A binder for this aldolase from Burkholderiales faced a mixed chemical problem. The largely helical site set aromatic and methionine side chains among polar and acidic ones, and covering the oily groups risked taking water away from their neighbours. Nothing was measured in a lab: the structures were computed, and each effect was judged from a model's assessment of the interface.

Target sequence: MRLGELSDAALRAALRDEGLIVATGPFRFRIRSRTEQVFRGLRRLYPEFEIFEQGFSDYAVRVDRVAGLRGHLRPQVAFQFDGFEPFKPLPANHAYALLEWGMNWSMSSHGHHYLLLHAAVLERNGHAIVLPGDPGAGKSTLTAALSLSGYRLLSDEMALIDRDTGLLMPLARPVGLKNKSIDIVRAYSKDAVLGEVAHDTHKGSVAHLRPPAASVRASDASARPAFIVFPRWEEGAELVLTPCAKSAAFMRTAQHAFNYELLGSTGYDLMADLIERCACHELRYSRLPDAIAMFDGLTR

Starting minibinder: MSKKVRLKLDLVELFLEIMETEKANGFKANDDYYRLRADLQQMRADVLNGVEQDDDDFAYFMELVFAFFRVMGRPTASQ

Backbone model:
């Protein structure tokens, strides 16, 4: 059953009472929330996701209002993981963004069945592209544009590397966009479906792009790593793609691993295998169409 | 030389280059610096002479290198 098949009443009841079990890649989240923001966000962004009325969940999470004096002046919400609150309360209108950040936190803190990289992953013609997440490099805008240009989205924030096969596992969740990227993506494609904008967050204005239905439905189809590309957006830059030495790529990619050292020799072997499977490059660009055309050529 | 062994060699050589660059840029080399450099030089020699590196031992060695690079102010894994 897909979330989009639930009536509004059934979805609200699941979120209020026993929790909605949502499959996101290999993980099942039990989500509870009485907030309208989470209801509207899931309705808009998760219609293609598989749900379960009963059974196990890997993570039980909640986003709900907090009690107290602030509820009269400015309502706040908190994220809970099994009763633990890893974040300070936020304004209630940030509830959906808080859910997405909390789900990322849950996986990065507990998902040690995989080598976990802060990276986007997209695939075309059997070739997966890994985009490690350097701050401010324009990765999420590029990820969104690729997903809207016929690439299969496997991950926006968290690449999952299977310990046994070294393949990339799908985790096609909504793509987080902030500030100018929201309007850039909206203008890039009329097919873009965005959630509500949360204003005045610690990241500025935040919205989420609904993942392509085909990517969500391919939730059990792994992908073969083929390219690691370190993007760097620079206003006015001509597109330049430069080979990157594999030792340098190893170090840079390991900087983005949540659990490399925790996995010991397994972490080293997985990272080394990933690097050896991939042609590694640095990309400098300014215009999305130029970058897309370059990736089309790599994945031909 | 296998691709796995080549990557180990390339990493060790990169680590030696980074240490030399930091020393040239003003890092005050102490006893720990020279011990690590000697260990890296020995590792390089072992790889070139065909001495196999146990993956657990190499992974542990990488942790020691990353810990020292944090002292020098270099980015490392799992920061």

Residues numbered up to 79 belong to the binder, and all higher numbers to the target.

## Step 1: I18→M

I18, in the first helix, had no assignable partner, because the model could not place the starting design with confidence. With methionine there, predicted affinity fell. The binder still lacked a reliable position, so no contact explained the drop.

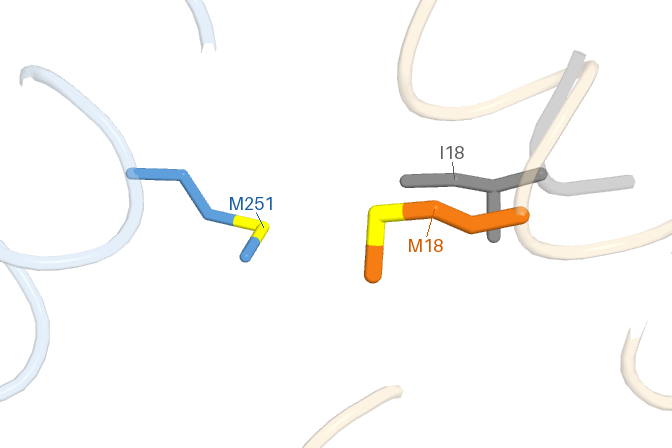
I18→M beside target M251, with the old side chain gray, the new one orange and target residues blue. Dashes in these pictures mark polar contacts in a single prediction; only those that persist from model to model count as bonds in the text.

## Step 2: D10→S/D55→N/F66→L/R70→M

These substitutions removed three charges and an aromatic ring from the first and third helices, all without known partners. Predicted affinity stayed about level. Placement remained uncertain, and the starting design was kept.

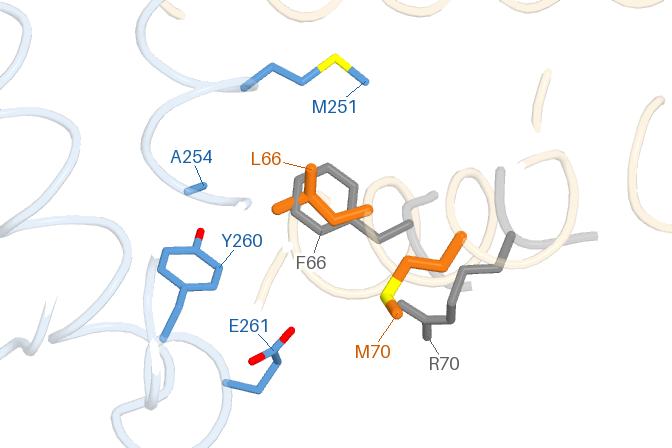
F66→L and R70→M with target M251, A254, Y260 and E261.

## Step 3: F58→I/A59→S/F69→L/S78→N

Three positions in the third helix and one in the tail changed, again with no established contacts. The result was far more likely to bind, by the model, and became the current lead.

A defined interface appeared. I58 rested against S265 and Y268, S59 hydrogen-bonded to the backbone of S265, L69 met Q255, and N78 grazed A257 and F258. A smaller side chain at 58 and a hydroxyl at 59 may have helped seat the helix, but neither was tested alone.

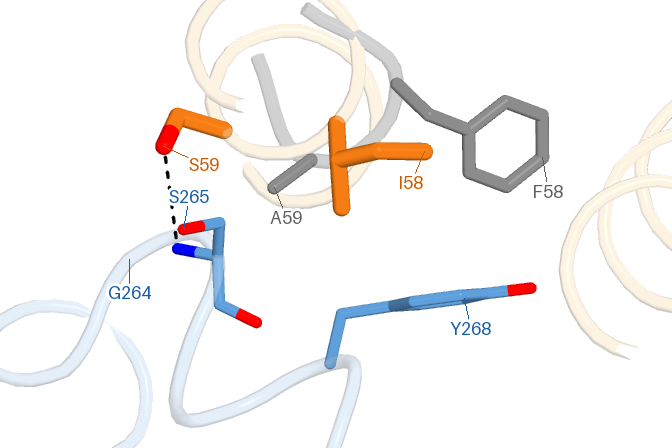
A59→S and F58→I with target G264, S265 and Y268.

## Step 4: K8→Y/D10→N/R74→T/T76→L

The backbone of K8 hydrogen-bonded to Y268. The others made only glancing contacts: D10 with S247, R74 with M251 and Q255, and T76 with Q255. Together the substitutions were expected to reduce affinity sharply.

Y8 leaned on Y268 and N10 still brushed S247, but T74 and L76 had no lasting partners. K4 lost its salt bridge to D269, L14 left A248 and I18 left M251. New packing by K4 and V65 apparently did not compensate.

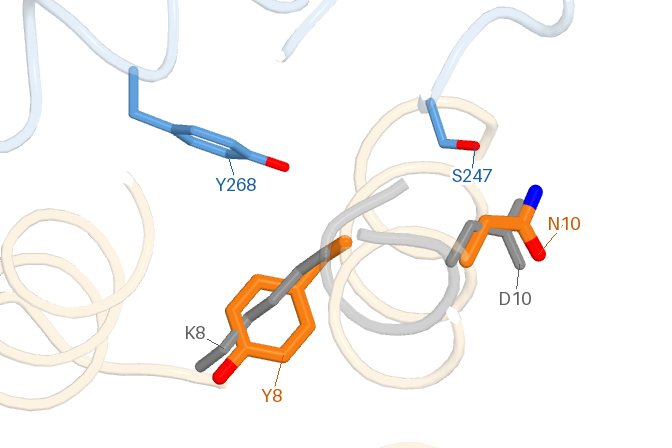
K8→Y and D10→N with target S247 and Y268.

## Step 5: F15→I/I58→L/P75→Q/A77→F

F15 lay on M251, and I58 on S265 and Y268. In the tail, the backbones of P75 and A77 hydrogen-bonded to Q255, and A77 also nestled against H256 and F258. Predicted affinity fell steeply.

I15 and L58 kept the same partners, whereas Q75 and F77 lost steady contact with the target. Replacing a rigid proline and a small alanine may have dislodged the tail. D55 also came close to the like-charged D269, so the cause was not isolated.

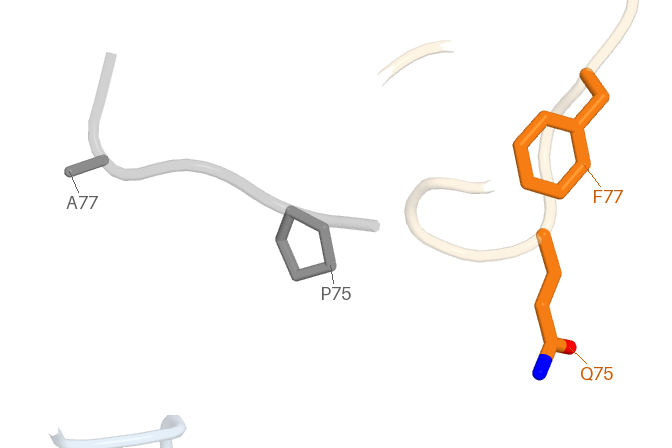
A77→F and P75→Q, with the old binder laid onto the new pose.

## Step 6: K8→Q

Glutamine replaced the lysine whose backbone bonded to Y268. This was predicted to be very harmful, and the model no longer settled on a binding position. Glutamine could offer the same backbone bond, so that contact did not explain the loss.

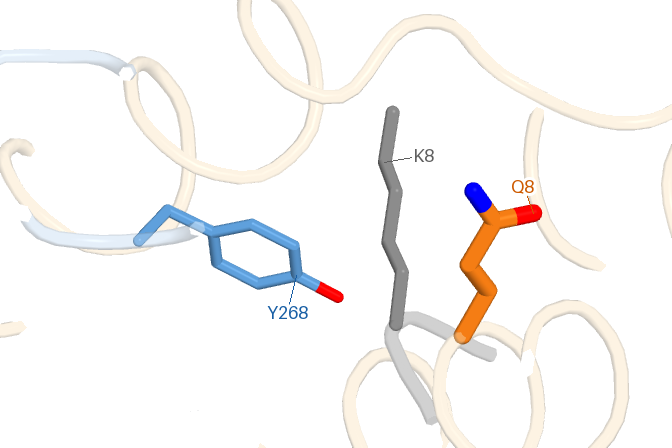
K8→Q beside target Y268.

## Step 7: K8→L/D10→Q/L14→I/A77→N

Besides K8 at Y268 and D10 near S247, this step altered L14, which covered S247 and A248, and A77, which sat against Q255, H256 and F258. The variant was much less likely to bind, by the model. With no dependable placement left, disturbance of the first helix could not be separated from crowding at the tail.

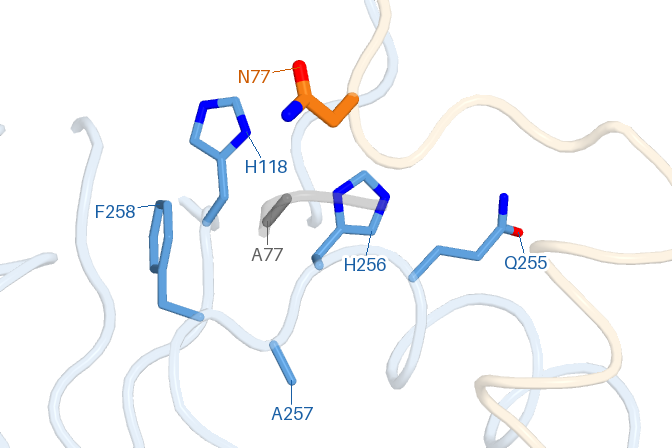
A77→N with target H118, Q255, H256, A257 and F258, the variant laid onto the earlier design's pose.

## Step 8: D10→Y

D10 only skimmed S247. Tyrosine in its place brought a large fall in predicted affinity and left the docking uncertain. So light a contact offered little explanation, though the ring may have been too bulky.

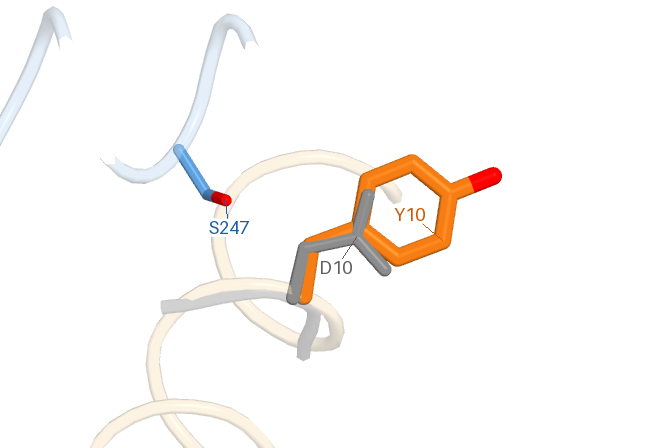
D10→Y beside target S247.

## Step 9: K4→V

K4 packed against D269, formed a salt bridge with it and bonded to Y268 through its backbone. Valine was expected to reduce affinity greatly, and no reliable complex emerged. Short and uncharged, it probably could not replace lysine's reach to the acidic side chain.

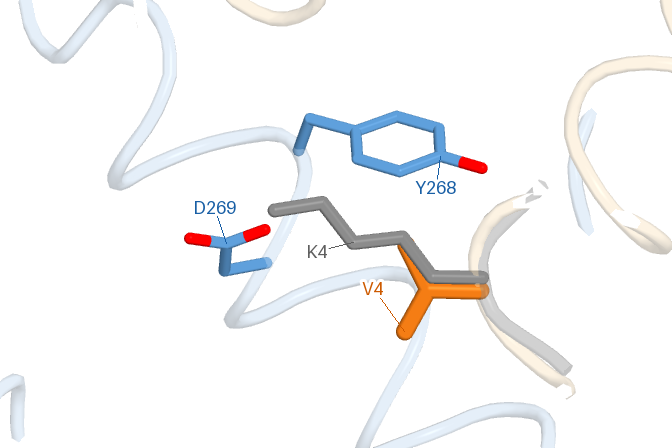
K4→V with target Y268 and D269.

## Step 10: K8→V

Position 8, with its backbone bond to Y268, next received valine. The substitution was predicted to be harmless, though it offered no clear gain, and the current lead kept lysine. V8 preserved the bond and added packing on Y268. Positive charge thus seemed dispensable here, with nonpolar contact perhaps standing in where glutamine could not.

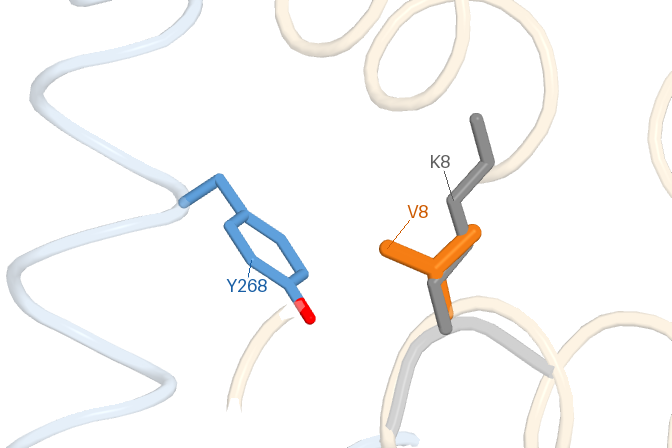
K8→V beside target Y268.

## Step 11: L69→T

L69, in the third helix, rested on Q255. With threonine, predicted affinity dropped heavily and the binder could not be placed with confidence. A shorter, more polar side chain likely covered too little of this surface.

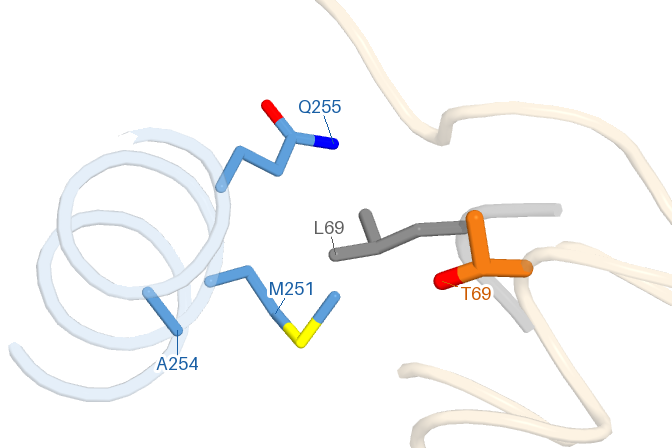
L69→T with target M251, A254 and Q255.

## Step 12: L69→F

The same leucine on Q255 was returned to the starting phenylalanine. This was expected to enhance affinity greatly, and the variant became the current lead.

F69 spanned M251, A254 and Q255, and L14 also reached M251. The order of threonine, leucine and phenylalanine suggested that this patch favored a broad hydrophobic face. Step 3 had therefore probably gained in spite of F69→L.

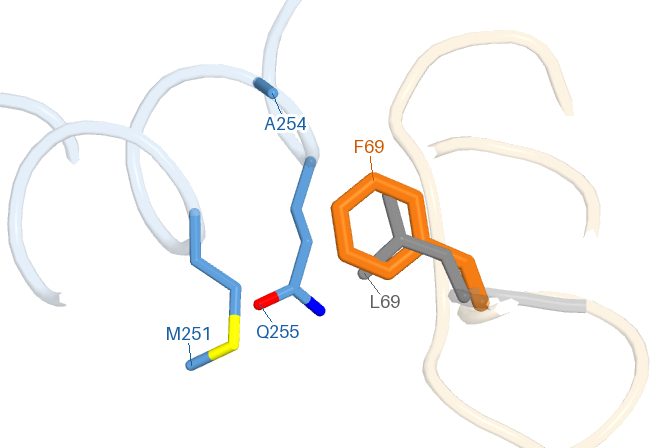
L69→F with target M251, A254 and Q255.

## Step 13: L14→I

L14 now covered S247, A248 and M251. Its isomer was predicted to be strongly harmful. I14 merely grazed S247, and L11 lost M251. Isoleucine branches nearer the backbone, and probably could not put its bulk where leucine had.

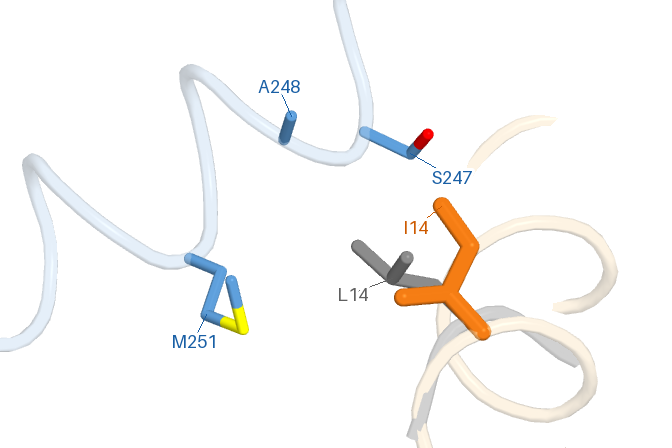
L14→I with target S247, A248 and M251.

## Step 14: L7→M/F61→H/F66→V/A77→L

L7 lay against S247, F250 and A272, F61 against Y268, and F66 against Y260, while A77 held the tail at Q255, H256 and F258. The model found the variant far less likely to bind and gave it no trustworthy position. Losing two phenyl rings or enlarging residue 77 could each have contributed.

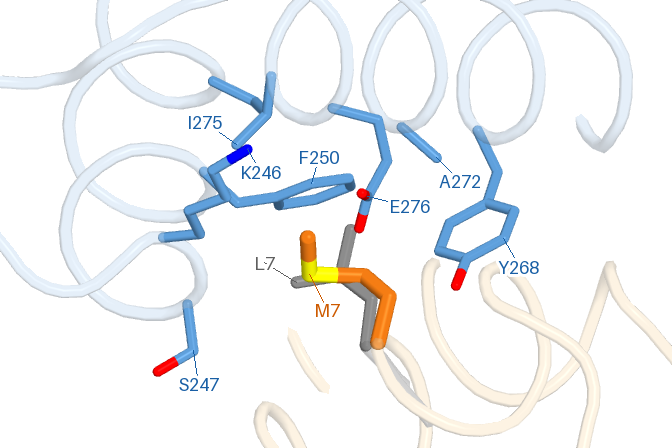
L7→M with target K246, S247, F250, Y268, A272, I275 and E276.

## Step 15: L11→V

L11 sat on S247, F250 and M251. Predicted affinity rose with valine, and this design became the current lead.

V11 kept S247 and F250 but gave up M251. L7 shifted from S247 to K246, and F61 gained F250. The smaller side chain may have let both helices settle more closely around F250.

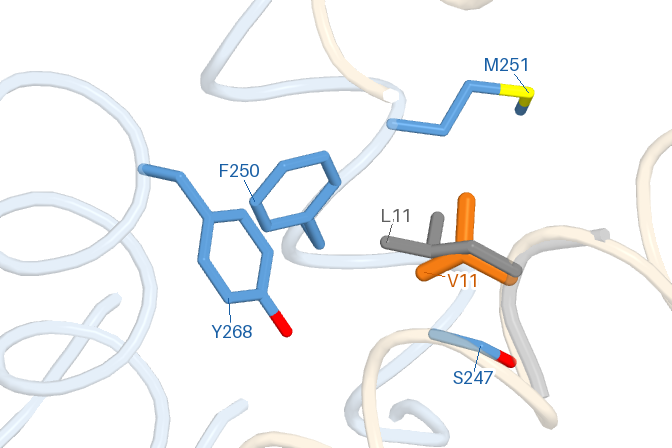
L11→V with target S247, F250, M251 and Y268.

## Step 16: F15→M

F15 pressed on M251. Methionine left predicted affinity essentially unchanged, so phenylalanine stayed. M15 kept the contact, while V11, V65 and F68 took over from L14 and I18 around M251. This hydrophobic cluster seemed able to rearrange without needing a ring at 15.

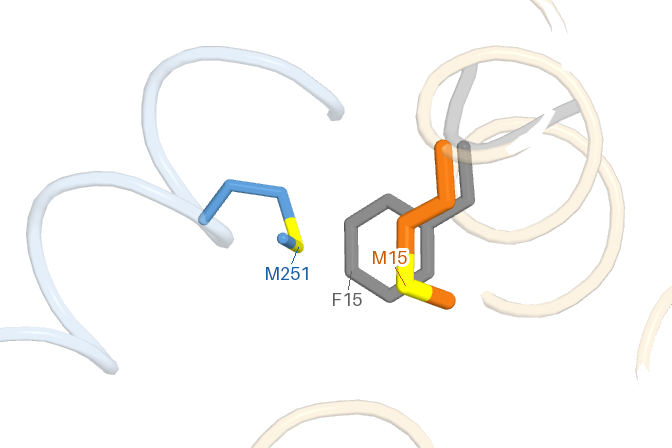
F15→M beside target M251.

## Step 17: K4→E/K8→D/F61→I/F69→L

K4 formed salt bridges with D269 and D273 and touched A272, and both lysines made backbone bonds to Y268. F61 covered F250 and Y268, and F69 covered M251, A254 and Q255. The combination was predicted to be severely harmful.

No convincing placement survived. The new acids would be expected to repel the target's aspartates, and leucine at 69 had already fared worse than phenylalanine, but the individual costs were unresolved.

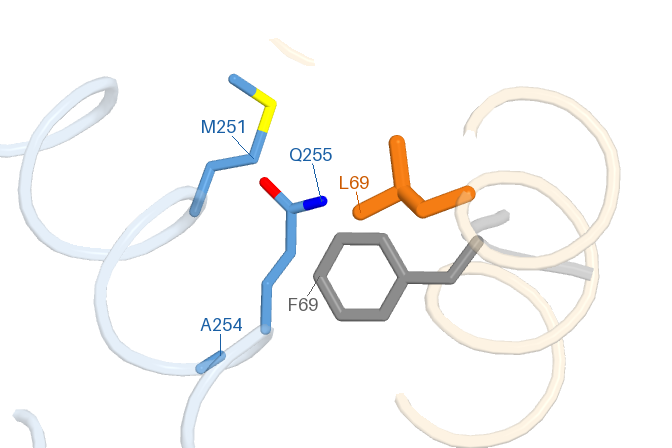
F69→L with target M251, A254 and Q255, the variant laid onto the earlier design's pose.

## What the predictions favored

The best design came from step 15 and carried L11→V/F58→I/A59→S/S78→N. It had a confidently modelled interface and was predicted to be far more likely to bind than the start.

Final minibinder: MSKKVRLKLDVVELFLEIMETEKANGFKANDDYYRLRADLQQMRADVLNGVEQDDDDISYFMELVFAFFRVMGRPTANQ

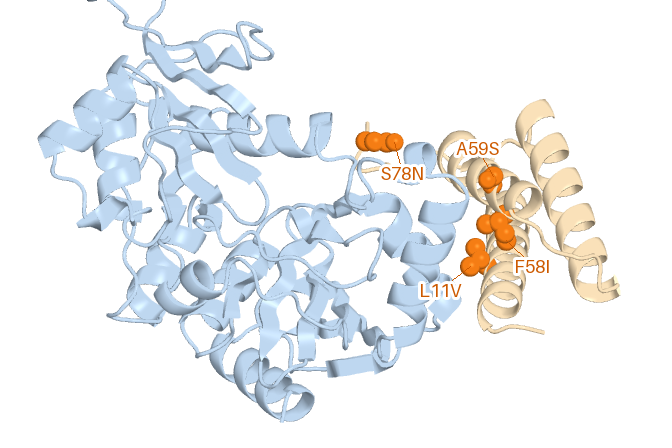
The final complex, with the target pale blue, the binder pale orange and side chains that differ from the start as orange spheres.

The predictions favored a fitted hydrophobic core over target F250 and M251, with a broad aromatic at binder position 69, leucine at 14 and the smaller valine at 11. Position 15 accepted phenylalanine or methionine. L7, I18, I58, F61, M62 and F66 extended the nonpolar cover, which reached Y260 and Y268, although their individual requirements were less clear.

At the edges, the model favored lysine at 4, facing D269 and D273. The best design also had S59 bonded to the backbone of S265, and a tail held to Q255 through P75 and A77. Those positions changed only in groups, so keeping them was the cautious reading.

The predictions argued against valine at 4, glutamine at 8, tyrosine at 10, isoleucine at 14 and smaller side chains at 69. Less directly, they also disfavored acids facing the target's aspartates and larger residues at 77.